# An antibody Fv against the 9 kDa protein of the signal recognition particle

Our target is the signal recognition particle 9 kDa protein from the mosquito Nyssorhynchus, part of the machinery that directs nascent proteins to the endoplasmic reticulum. The site we are looking at is mostly helical, with a mixture of acidic, basic, polar and hydrophobic side chains.

Here is the target: MVFVKSWEDFEIAAENMYMANPCQCRFTMKYTHARGAVVLKLTDNSKCVQYKTEVLSELKRIEKFSGNLIQMMASRE

And here is the starting antibody Fv: VH: QVQLVQSGAEVKKPGASVKVSCKAFGYNFRSDGIHWVRQAPGQGLEWVGWISNLNGKTNYAQKFQGRVTMTRDTSISTAYMELSRLRSDDTAVYYCARRYGLRNALAIWGQGTMVTVSS VL: DIQMTQSPSSVSASVGDRVTIACRASESIDDDLNWYQQRPGKAPQLLIYAAKKLQSGVPSRFSGSGSGTDFTLTINSLQPEDFATYYCQQDDERPFTFGGGTKLEIK

The predicted pose of the binder on its target:
């Protein structure tokens, strides 16, 4: 299980993974209570990309990304 | 192939209304929203508004509040923009567009619909 | 609303030249800046999104830079097909406003 180093890398990898196989993708966002960190994960059950951040200034773009992704995923149901 | 196809040109008199359609092909219509952008002859691009195809929520530029209504019919994968109380400065090409991917950039555009308002 | 100011309004250049076009936002938009090309009589086409990311199928002579309020589109080694009008657009918050456009004329 490999974390990407930057938000840009996560966003690129997640976009590529989702657009290739939208029906199989699952997205999670978790708080790591001990550190106040946010961990994002996208998986299609064969590949997995993750990003972790403790930086508050990143929350706005993370929320925008997550909102767009969740809306697209919810529309399949 | 992902594609947006718009209804044909319209000629209207001041005070009338126009309804432009935008039919989507090649993707899940409900997975995204449709943006409407207009361009008066010889002028730049102007964002009119947006509708979510999933739940029908809308956001309009303030300039158009009260005159524009955006709707969609998910059963035929079609979005609509209706502009009322037309005036001559509403003469423009009206585009529908959508994002492709997880950013909001408008990657897919319809061919445009010319709306001419003249007395 | 976030205002987008584009400069110059027009530019004349020769094939092979390097051209830069500037776009300024009235407040910080982070990297939420897109560039479009519009050829006469055609719908706009996305060139660059997220300030710097090249849209699929766009030649590598196009590049974007900037963040915050000041952004630049650069065309290296200008080609005849690059004759068009270029628009920046912010997608940080609705309404997703456009710059006034830059007409590129090739001599």
């Amino acid at each position: 299980m490999v974390f990407v180093k930057s938000w840009e890398d996560f966003e690129i990898a997640a976009e590529n993974m989702y657009m290739a196989n939208p029906c199989q993708c699952r997205f999670t966002m978790k708080y790591t209570h001990a550190r106040g960190a946010v961990v994002l994960k996208l998986t299609d059950n064969s590949k997995c990309v993750q990003y972790k951040t403790e930086v508050l200034s990143e929350l706005k773009r993370i929320e925008k990304f997550s909102g767009n992704l969740i809306q697209m995923m919810a529309s399949r149901e | 192939q992902v594609q947006l196809v718009q209804s044909g040109a319209e000629v209207k008199k001041p005070g009338a209304s126009v309804k432009v359609s935008c039919k989507a092909f090649g993707y899940n219509f409900r997975s995204d929203g449709i943006h409407w952008v207009r361009q008066a002859p010889g002028q730049g691009l102007e964002w009119v508004g947006w509708i979510s195809n999933l739940n029908g929520k809308t956001n309009y530029a303030q300039k158009f509040q009260g005159r524009v209504t955006m709707t969609r019919d998910t059963s035929i994968s079609t979005a609509y923009m209706e502009l009322s109380r037309l005036r001559s400065d509403d003469t423009a090409v009206y585009y529908c567009a959508r994002r492709y991917g997880l950013r909001n950039a408008l990657a897919i555009w319809g061919q445009g619909t010319m709306v001419t308002v003249s007395s | 609303d976030i205002q987008m100011t584009q400069s110059p309004s027009s530019v004349s250049a020769s094939v092979g030249d390097r051209v830069t076009i500037a776009c300024r936002a009235s407040e910080s938009i982070d990297d939420d800046l897109n560039w479009y090309q519009q050829r006469p009589g055609k719908a706009p086409q996305l060139l660059i999104y997220a300030a710097k990311k090249l849209q699929s199928g766009v030649p590598s002579r196009f590049s974007g830079s900037g963040s915050g309020t000041d952004f630049t589109l650069t065309i290296n080694s200008l080609q005849p097909e690059d004759f068009a009008t270029y628009y920046c657009q912010q997608d940080d918050e609705r309404p997703f406003t456009f710059g006034g456009g830059t007409k590129l004329e090739i001599k």

Nobody has measured binding here; all structures and outcomes are computed predictions. Residues are numbered sequentially along each chain, not by an antibody scheme. Each variant is built on, and compared with, the best design so far, which we call the working design.

## The heavy-chain loops on the helical face

We begin with heavy-chain L102H, in CDR-H3, which is predicted to be damaging. The leucine rests against target Glu15, Phe65, Leu69 and Met72, while its backbone hydrogen-bonds to Glu15 and Asn68. With histidine, the antibody cannot be placed reliably, so we can only infer that a polar ring suits this largely greasy patch poorly.

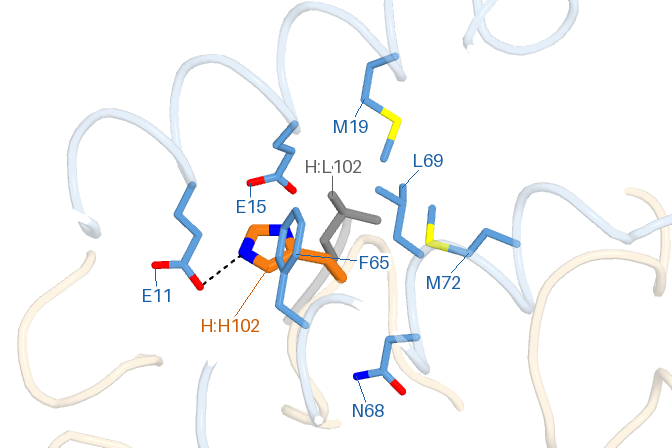
Heavy-chain L102H, with the old side chain in gray, the new one in orange, and target residues including Glu15, Phe65, Leu69 and Met72 in blue. Here and below, any dashes link polar atoms that lie close in one sampled model; the text goes by what most predictions agree on, which may be fewer bonds.

Next comes heavy-chain S31N+R99W, predicted to be severely damaging. In the working design, the backbone of CDR-H1 Ser31 hydrogen-bonds to target Ser75, and CDR-H3 Arg99 lies against target Asn68 and Met72. The variant gives no trustworthy arrangement of the complex, and we cannot divide the blame between the replacements.

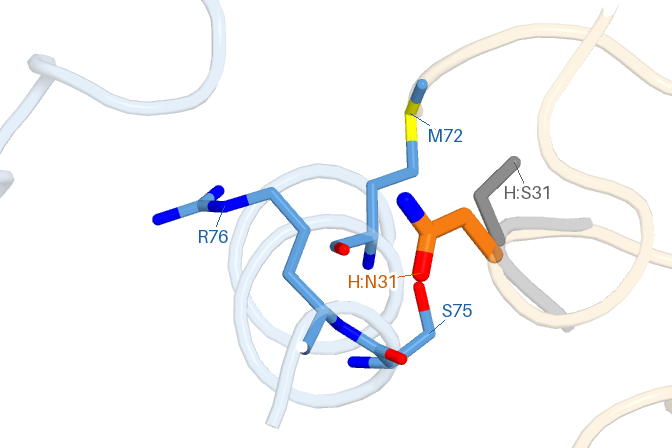
Heavy-chain S31N, laid onto the earlier design's pose, near target Met72, Ser75 and Arg76.

## Around the target's acidic stretch

Light-chain K53R, in CDR-L2, is predicted to be advantageous. Lysine already forms a salt bridge with target Glu11. Arginine keeps it and also leans on target Ile12, while heavy-chain Tyr100 gains contact with target Met19. The longer side chain, with its flat charged end, probably lets one residue pair a charge and cover nonpolar surface together. We carry Arg53 forward.

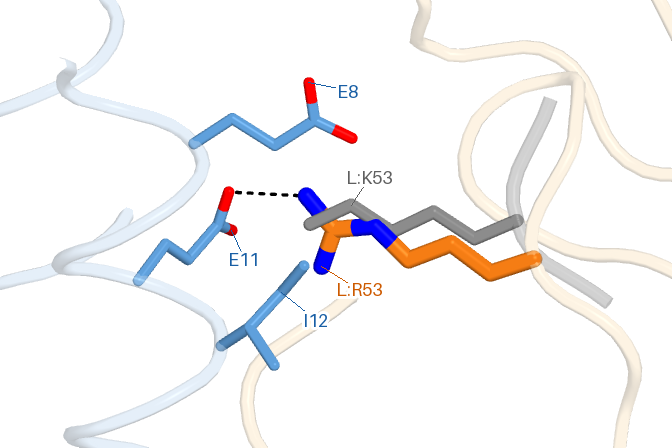
Light-chain K53R beside target Glu8, Glu11 and Ile12.

Now take heavy-chain Y100R, in CDR-H3. It too is predicted to be advantageous. The tyrosine's contact with target Met19 goes, and the arginine finds no consistent partner in this model. Elsewhere, heavy-chain Arg99 gives up target Met72 and gains a hydrogen bond to Asn68, heavy-chain Leu102 settles against that same asparagine, and light-chain Glu93 pairs with target Lys60. The benefit may therefore be indirect, or reflect added positive charge near an acidic surface. Arg100 joins the working design.

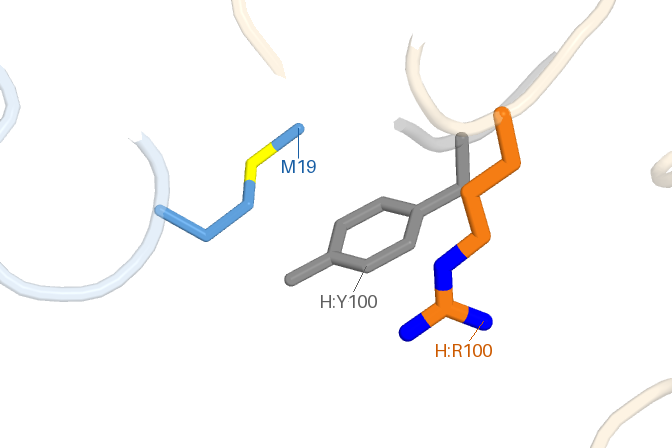
Heavy-chain Y100R with target Met19.

## CDR-H1, CDR-H3 and the light-chain flank

For heavy-chain S31Y + light-chain D91S, the predicted effect is damaging. By now heavy-chain Ser31 only grazes target Gln71, Met72 and Ser75, and tyrosine merely brushes Ser75. In CDR-L3, the backbone hydrogen bond from position 91 to target Lys64 disappears. Heavy-chain Asn28 also loses a hydrogen bond to target Ser75, and CDR-H3 loosens around target Asn68. Either replacement could be responsible.

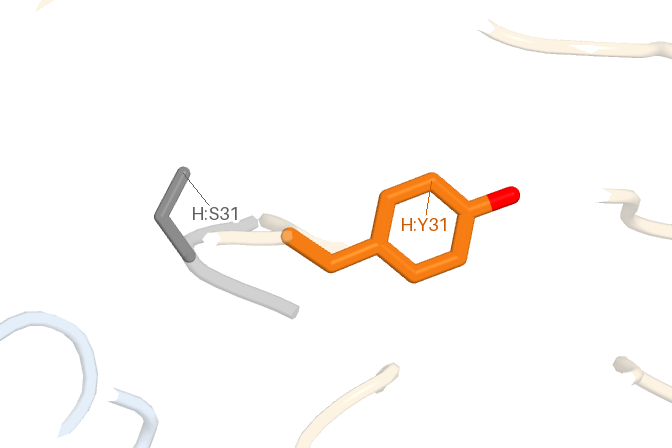
Heavy-chain S31Y, with the old binder laid onto the new pose and no target residue near enough to draw.

Heavy-chain S31R+L102F is predicted to be damaging as well. Arg31 reaches target Met72, and the phenylalanine spreads onto target Ala14, Tyr18 and Met19. But the backbone hydrogen bond from position 102 to target Glu15 is lost, as are those from heavy-chain Asn28 to target Ser75 and heavy-chain Asn104 to target Asn68. Touching more surface does not appear to repay the lost polar contacts.

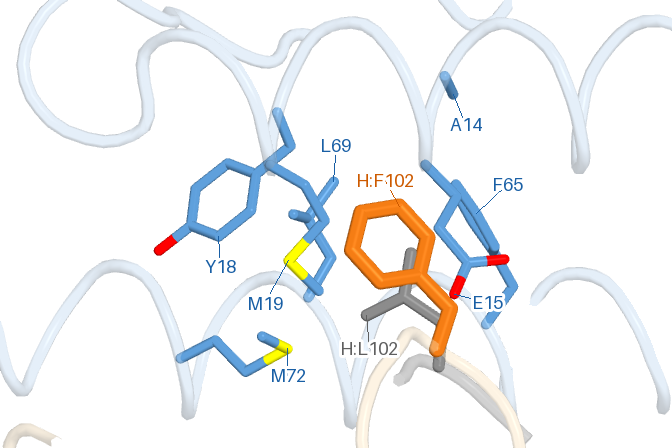
Heavy-chain L102F among target Ala14, Glu15, Tyr18, Met19, Phe65, Leu69 and Met72.

What about light-chain R53H? The prediction is that it is severely damaging. Histidine hydrogen-bonds to target Glu8 but gives up both the Glu11 salt bridge and the contact with Ile12. CDR-H3 also loses hydrogen bonds to target Asn68 and Glu15. A short, mostly neutral ring probably lacks both the reach and the charge for this position.

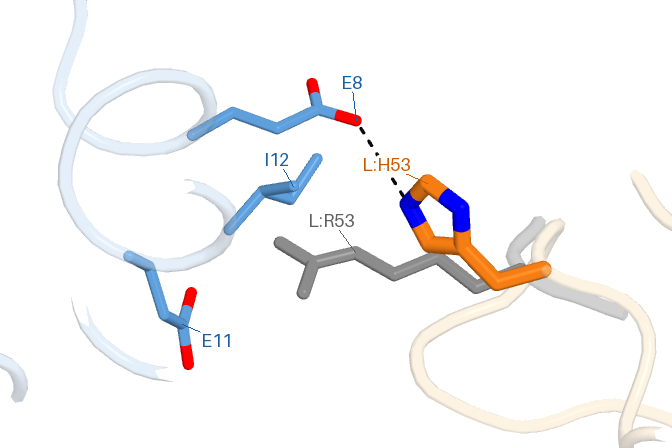
Light-chain R53H near target Glu8, Glu11 and Ile12.

## CDR-H1, CDR-H2 and the central patch

The pair heavy-chain L54N+L102F is predicted to be damaging. In CDR-H2, asparagine lies against target Ser75 as leucine did. Phenylalanine again covers a wider patch without the backbone bond to target Glu15. Heavy-chain Arg30 gains a backbone hydrogen bond to target Ser75, but heavy-chain Asn28, Arg99 and Asn104 lose their hydrogen bonds to the target. We cannot assign those losses to one replacement.

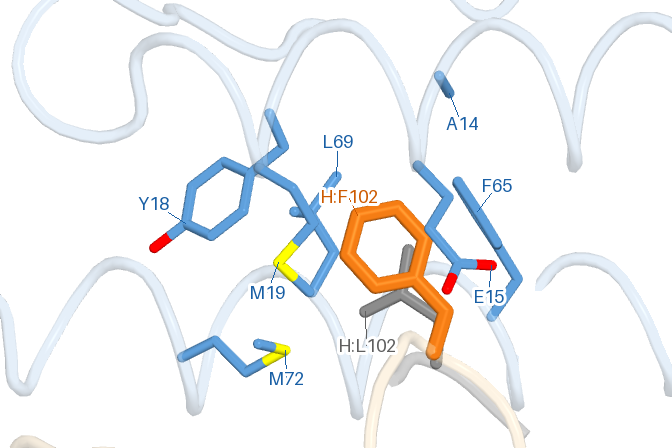
Heavy-chain L102F with target residues including Tyr18, Met19, Phe65 and Met72.

On its own, heavy-chain S31R is predicted to be damaging. Arginine turns the serine's glancing contact into packing against target Met72. However, heavy-chain Asn28 lets go of target Ser75, and heavy-chain Leu102 loses its bond to target Glu15 and its packing against Asn68. A long side chain here may shift the neighbouring loops, which could also account for some of the cost of S31R+L102F.

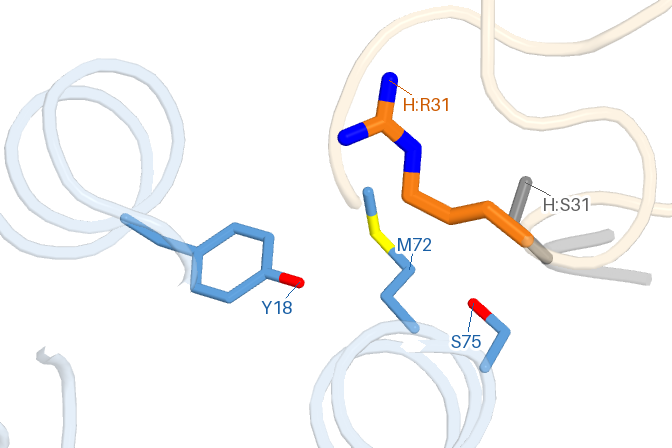
Heavy-chain S31R with target Tyr18, Met72 and Ser75.

Heavy-chain D32N+L102F is predicted to be tolerated, with essentially no change. Position 32 skims target Gln71 as either aspartate or asparagine. The phenylalanine sits against target Glu15, Tyr18, Phe65, Leu69 and Met72, keeping the backbone bond to Asn68 though not to Glu15. This time the surrounding contacts survive, which may be why the ring is accommodated. The working design stays as it is.

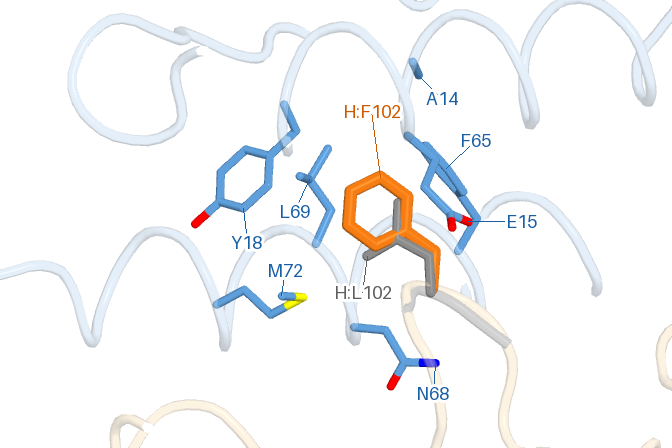
Heavy-chain L102F amid target residues including Glu15, Tyr18, Phe65 and Asn68.

In CDR-H2, heavy-chain S52F has a predicted effect that is damaging. Serine hardly reaches target Gln71, whereas phenylalanine presses against it. Meanwhile heavy-chain Asn28 loses its bond to target Ser75, and heavy-chain Arg99 loses its hold on target Asn68. Added bulk seems to buy a local contact at the expense of others.

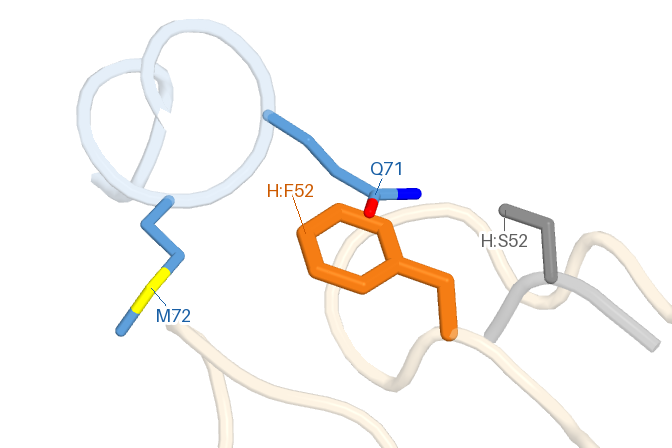
Heavy-chain S52F beside target Gln71 and Met72.

Back in CDR-H1, heavy-chain S31A+D32Y is predicted to be advantageous. Alanine nestles against target Met72, which serine only grazed. Where aspartate skimmed target Gln71, tyrosine lightly touches Met19 and Met72 as well. Heavy-chain Arg30 gains a backbone hydrogen bond to target Gln71 and heavy-chain Leu54 meets target Ala74, although heavy-chain Arg99 loses a hydrogen bond to target Asn68. A less polar loop plausibly suits these methionines, but neither replacement is tested alone. Both enter the working design.

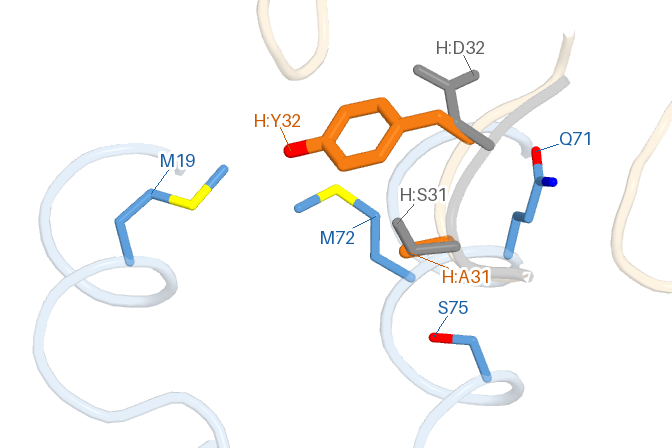
Heavy-chain S31A+D32Y with target Met19, Gln71, Met72 and Ser75.

## The charged rim

We turn to heavy-chain R30Q+R103I, which is predicted to be severely damaging. Gln30 keeps the backbone bond to target Gln71 but lacks the arginine's hydrogen bond and packing at Ser75. Ile103, in CDR-H3, still touches target Glu11 but cannot form the salt bridge. Light-chain Arg53 also slips off target Ile12, and new heavy-chain contacts with target Ala14 and the Ser75 backbone do not compensate. The loss of either arginine, or both, may be the cause.

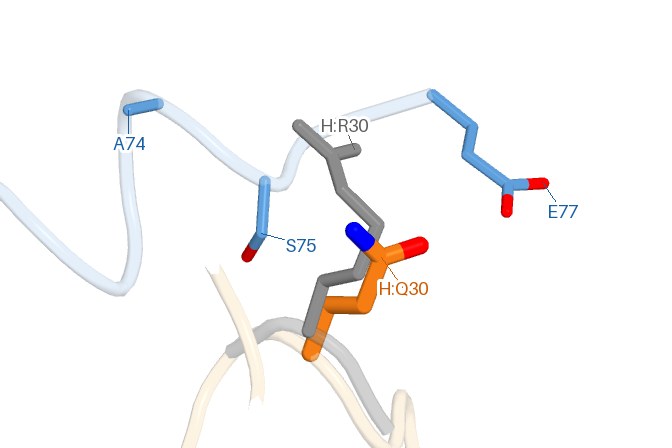
Heavy-chain R30Q near target Ala74, Ser75 and Glu77.

Light-chain D32W+R53H is likewise predicted to be very damaging. In CDR-L1, tryptophan trades the salt bridge with target Lys64 for packing against Arg61 and Lys64. His53 loses the bridge to target Glu11 and only brushes Glu8 and Ile12. Among other shifts, light-chain Asp30 pairs with target Arg61, while light-chain Asp91 loses its bond to target Lys64. Since R53H was already very costly alone, we learn little about the tryptophan.

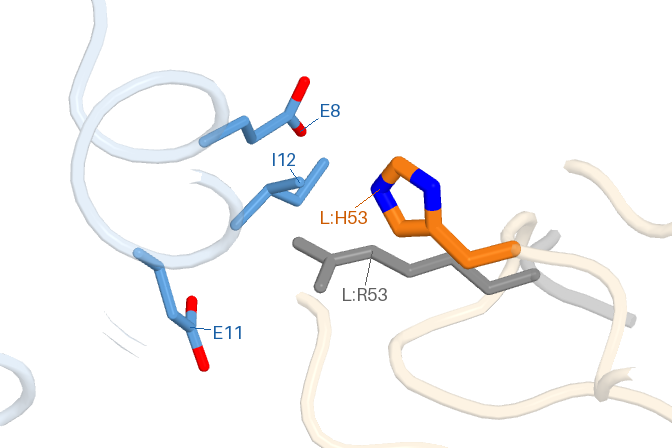
Light-chain R53H with target Glu8, Glu11 and Ile12.

## The CDR-H3 and CDR-L3 contacts

Heavy-chain R99Q is predicted to be damaging. Arginine lies along target Asn68 and hydrogen-bonds to its backbone, whereas glutamine scarcely reaches it. Heavy-chain Arg30, Ala31 and Leu102 each lose a contact too, which suggests that Arg99 helps seat both loops.

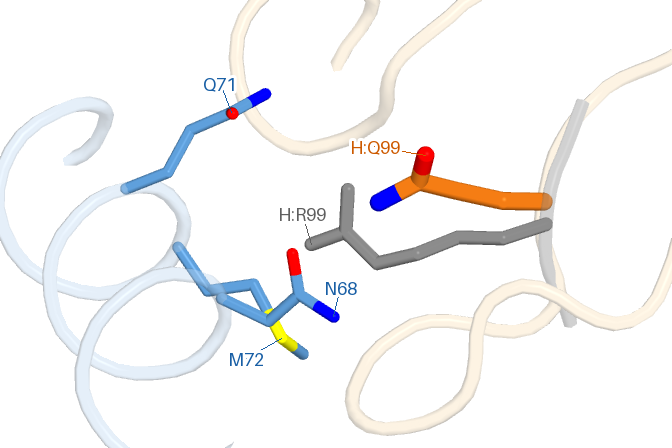
Heavy-chain R99Q beside target Asn68, Gln71 and Met72.

With heavy-chain L102Y, the predicted effect is severely damaging. Tyrosine still touches target Glu15 and Phe65 and keeps the backbone bond to Asn68. It loses the leucine's packing against Asn68, Leu69 and Met72, along with the bond to Glu15, and contacts in other loops fall away. Phenylalanine was tolerated in one pairing, so the polar hydroxyl is a likelier culprit than the ring alone.

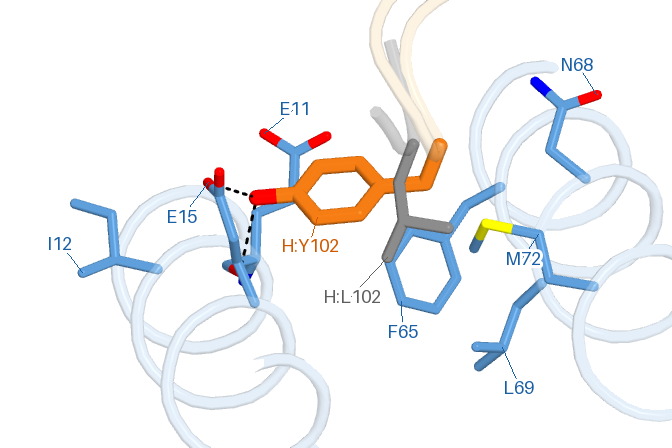
Heavy-chain L102Y among target residues including Glu15, Phe65, Leu69 and Met72.

Over in CDR-L3, light-chain E93S is predicted to be tolerated, making no real difference. The salt bridge with target Lys60 becomes a hydrogen bond. That may suffice because light-chain Asp92 also pairs with this lysine. The working design keeps its glutamate.

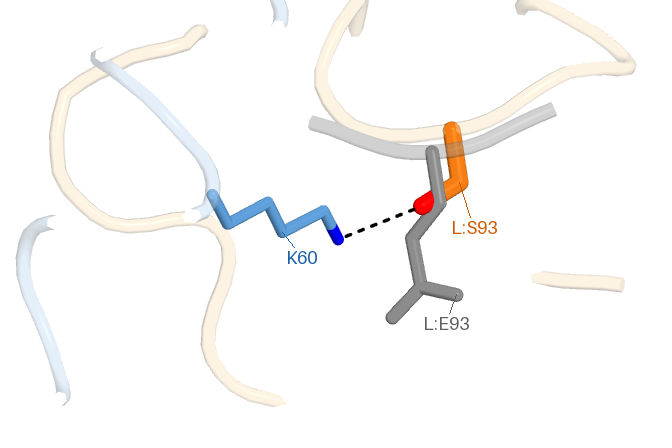
Light-chain E93S with target Lys60.

Heavy-chain R99Y is predicted to be damaging. Tyrosine makes only glancing contact with target Asn68 and Gln71, without the arginine's hydrogen bond. Heavy-chain Gly101 gains a backbone bond to target Asn68, but heavy-chain Leu102 no longer packs against that residue. A rigid ring apparently cannot stand in for arginine's long, flexible hydrogen-bond donor.

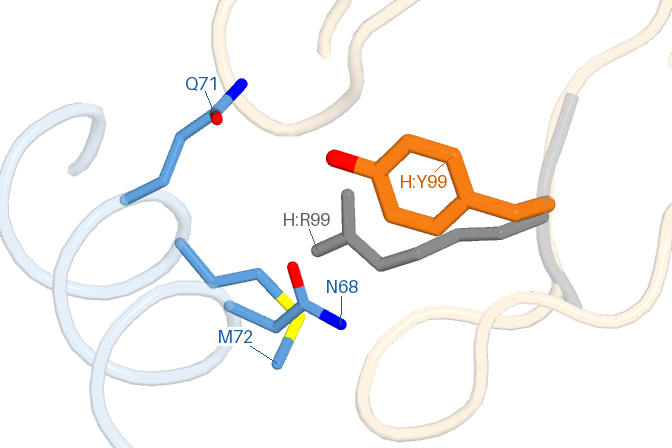
Heavy-chain R99Y near target Asn68, Gln71 and Met72.

## The interface as a whole

The best design overall combines heavy-chain S31A+D32Y+Y100R with light-chain K53R. It is predicted to be far better than the start, and its interface is modelled with confidence.

Here is its sequence: VH: QVQLVQSGAEVKKPGASVKVSCKAFGYNFRAYGIHWVRQAPGQGLEWVGWISNLNGKTNYAQKFQGRVTMTRDTSISTAYMELSRLRSDDTAVYYCARRRGLRNALAIWGQGTMVTVSS VL: DIQMTQSPSSVSASVGDRVTIACRASESIDDDLNWYQQRPGKAPQLLIYAAKRLQSGVPSRFSGSGSGTDFTLTINSLQPEDFATYYCQQDDERPFTFGGGTKLEIK

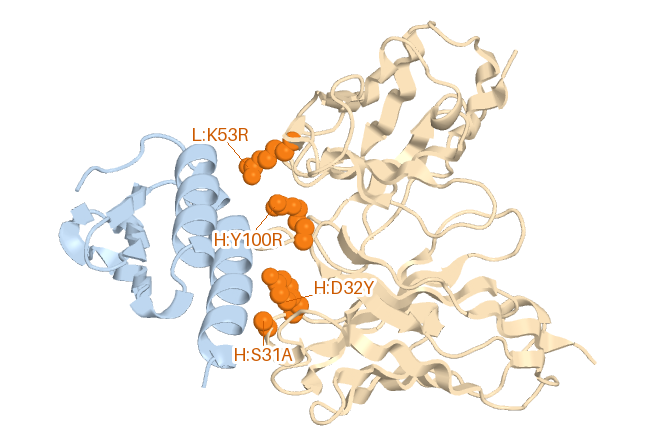
The whole final complex, with the target in pale blue, the binder in pale orange, and side chains that differ from the start as orange spheres.

So what does this target want? At the centre, the predictions favor a nonpolar side chain at heavy-chain 102, with leucine fitting against target Phe65, Leu69 and Met72. Beside it, heavy-chain Arg99 and Asn104 hydrogen-bond to target Asn68.

Around that centre, they favor complementary charge. In the final model, target Glu11 pairs with heavy-chain Arg103 and light-chain Arg53, target Glu8 with light-chain Lys52, and target Glu15 now with heavy-chain Arg100. Target Lys60 and Lys64 meet the acidic light-chain residues Asp32, Asp92 and Glu93, though serine can serve at 93. Toward the target's C terminus, the favored arrangement is a small heavy-chain Ala31 together with Tyr32, while heavy-chain Asn28, Arg30 and Leu54 hold the region around target Ser75.

The predictions argue against polar rings at heavy-chain 102, against giving up arginine at heavy-chain 99 or light-chain 53, and against bulk at heavy-chain 31 or 52. They favor added contact when it leaves the surrounding hydrogen bonds and salt bridges largely intact.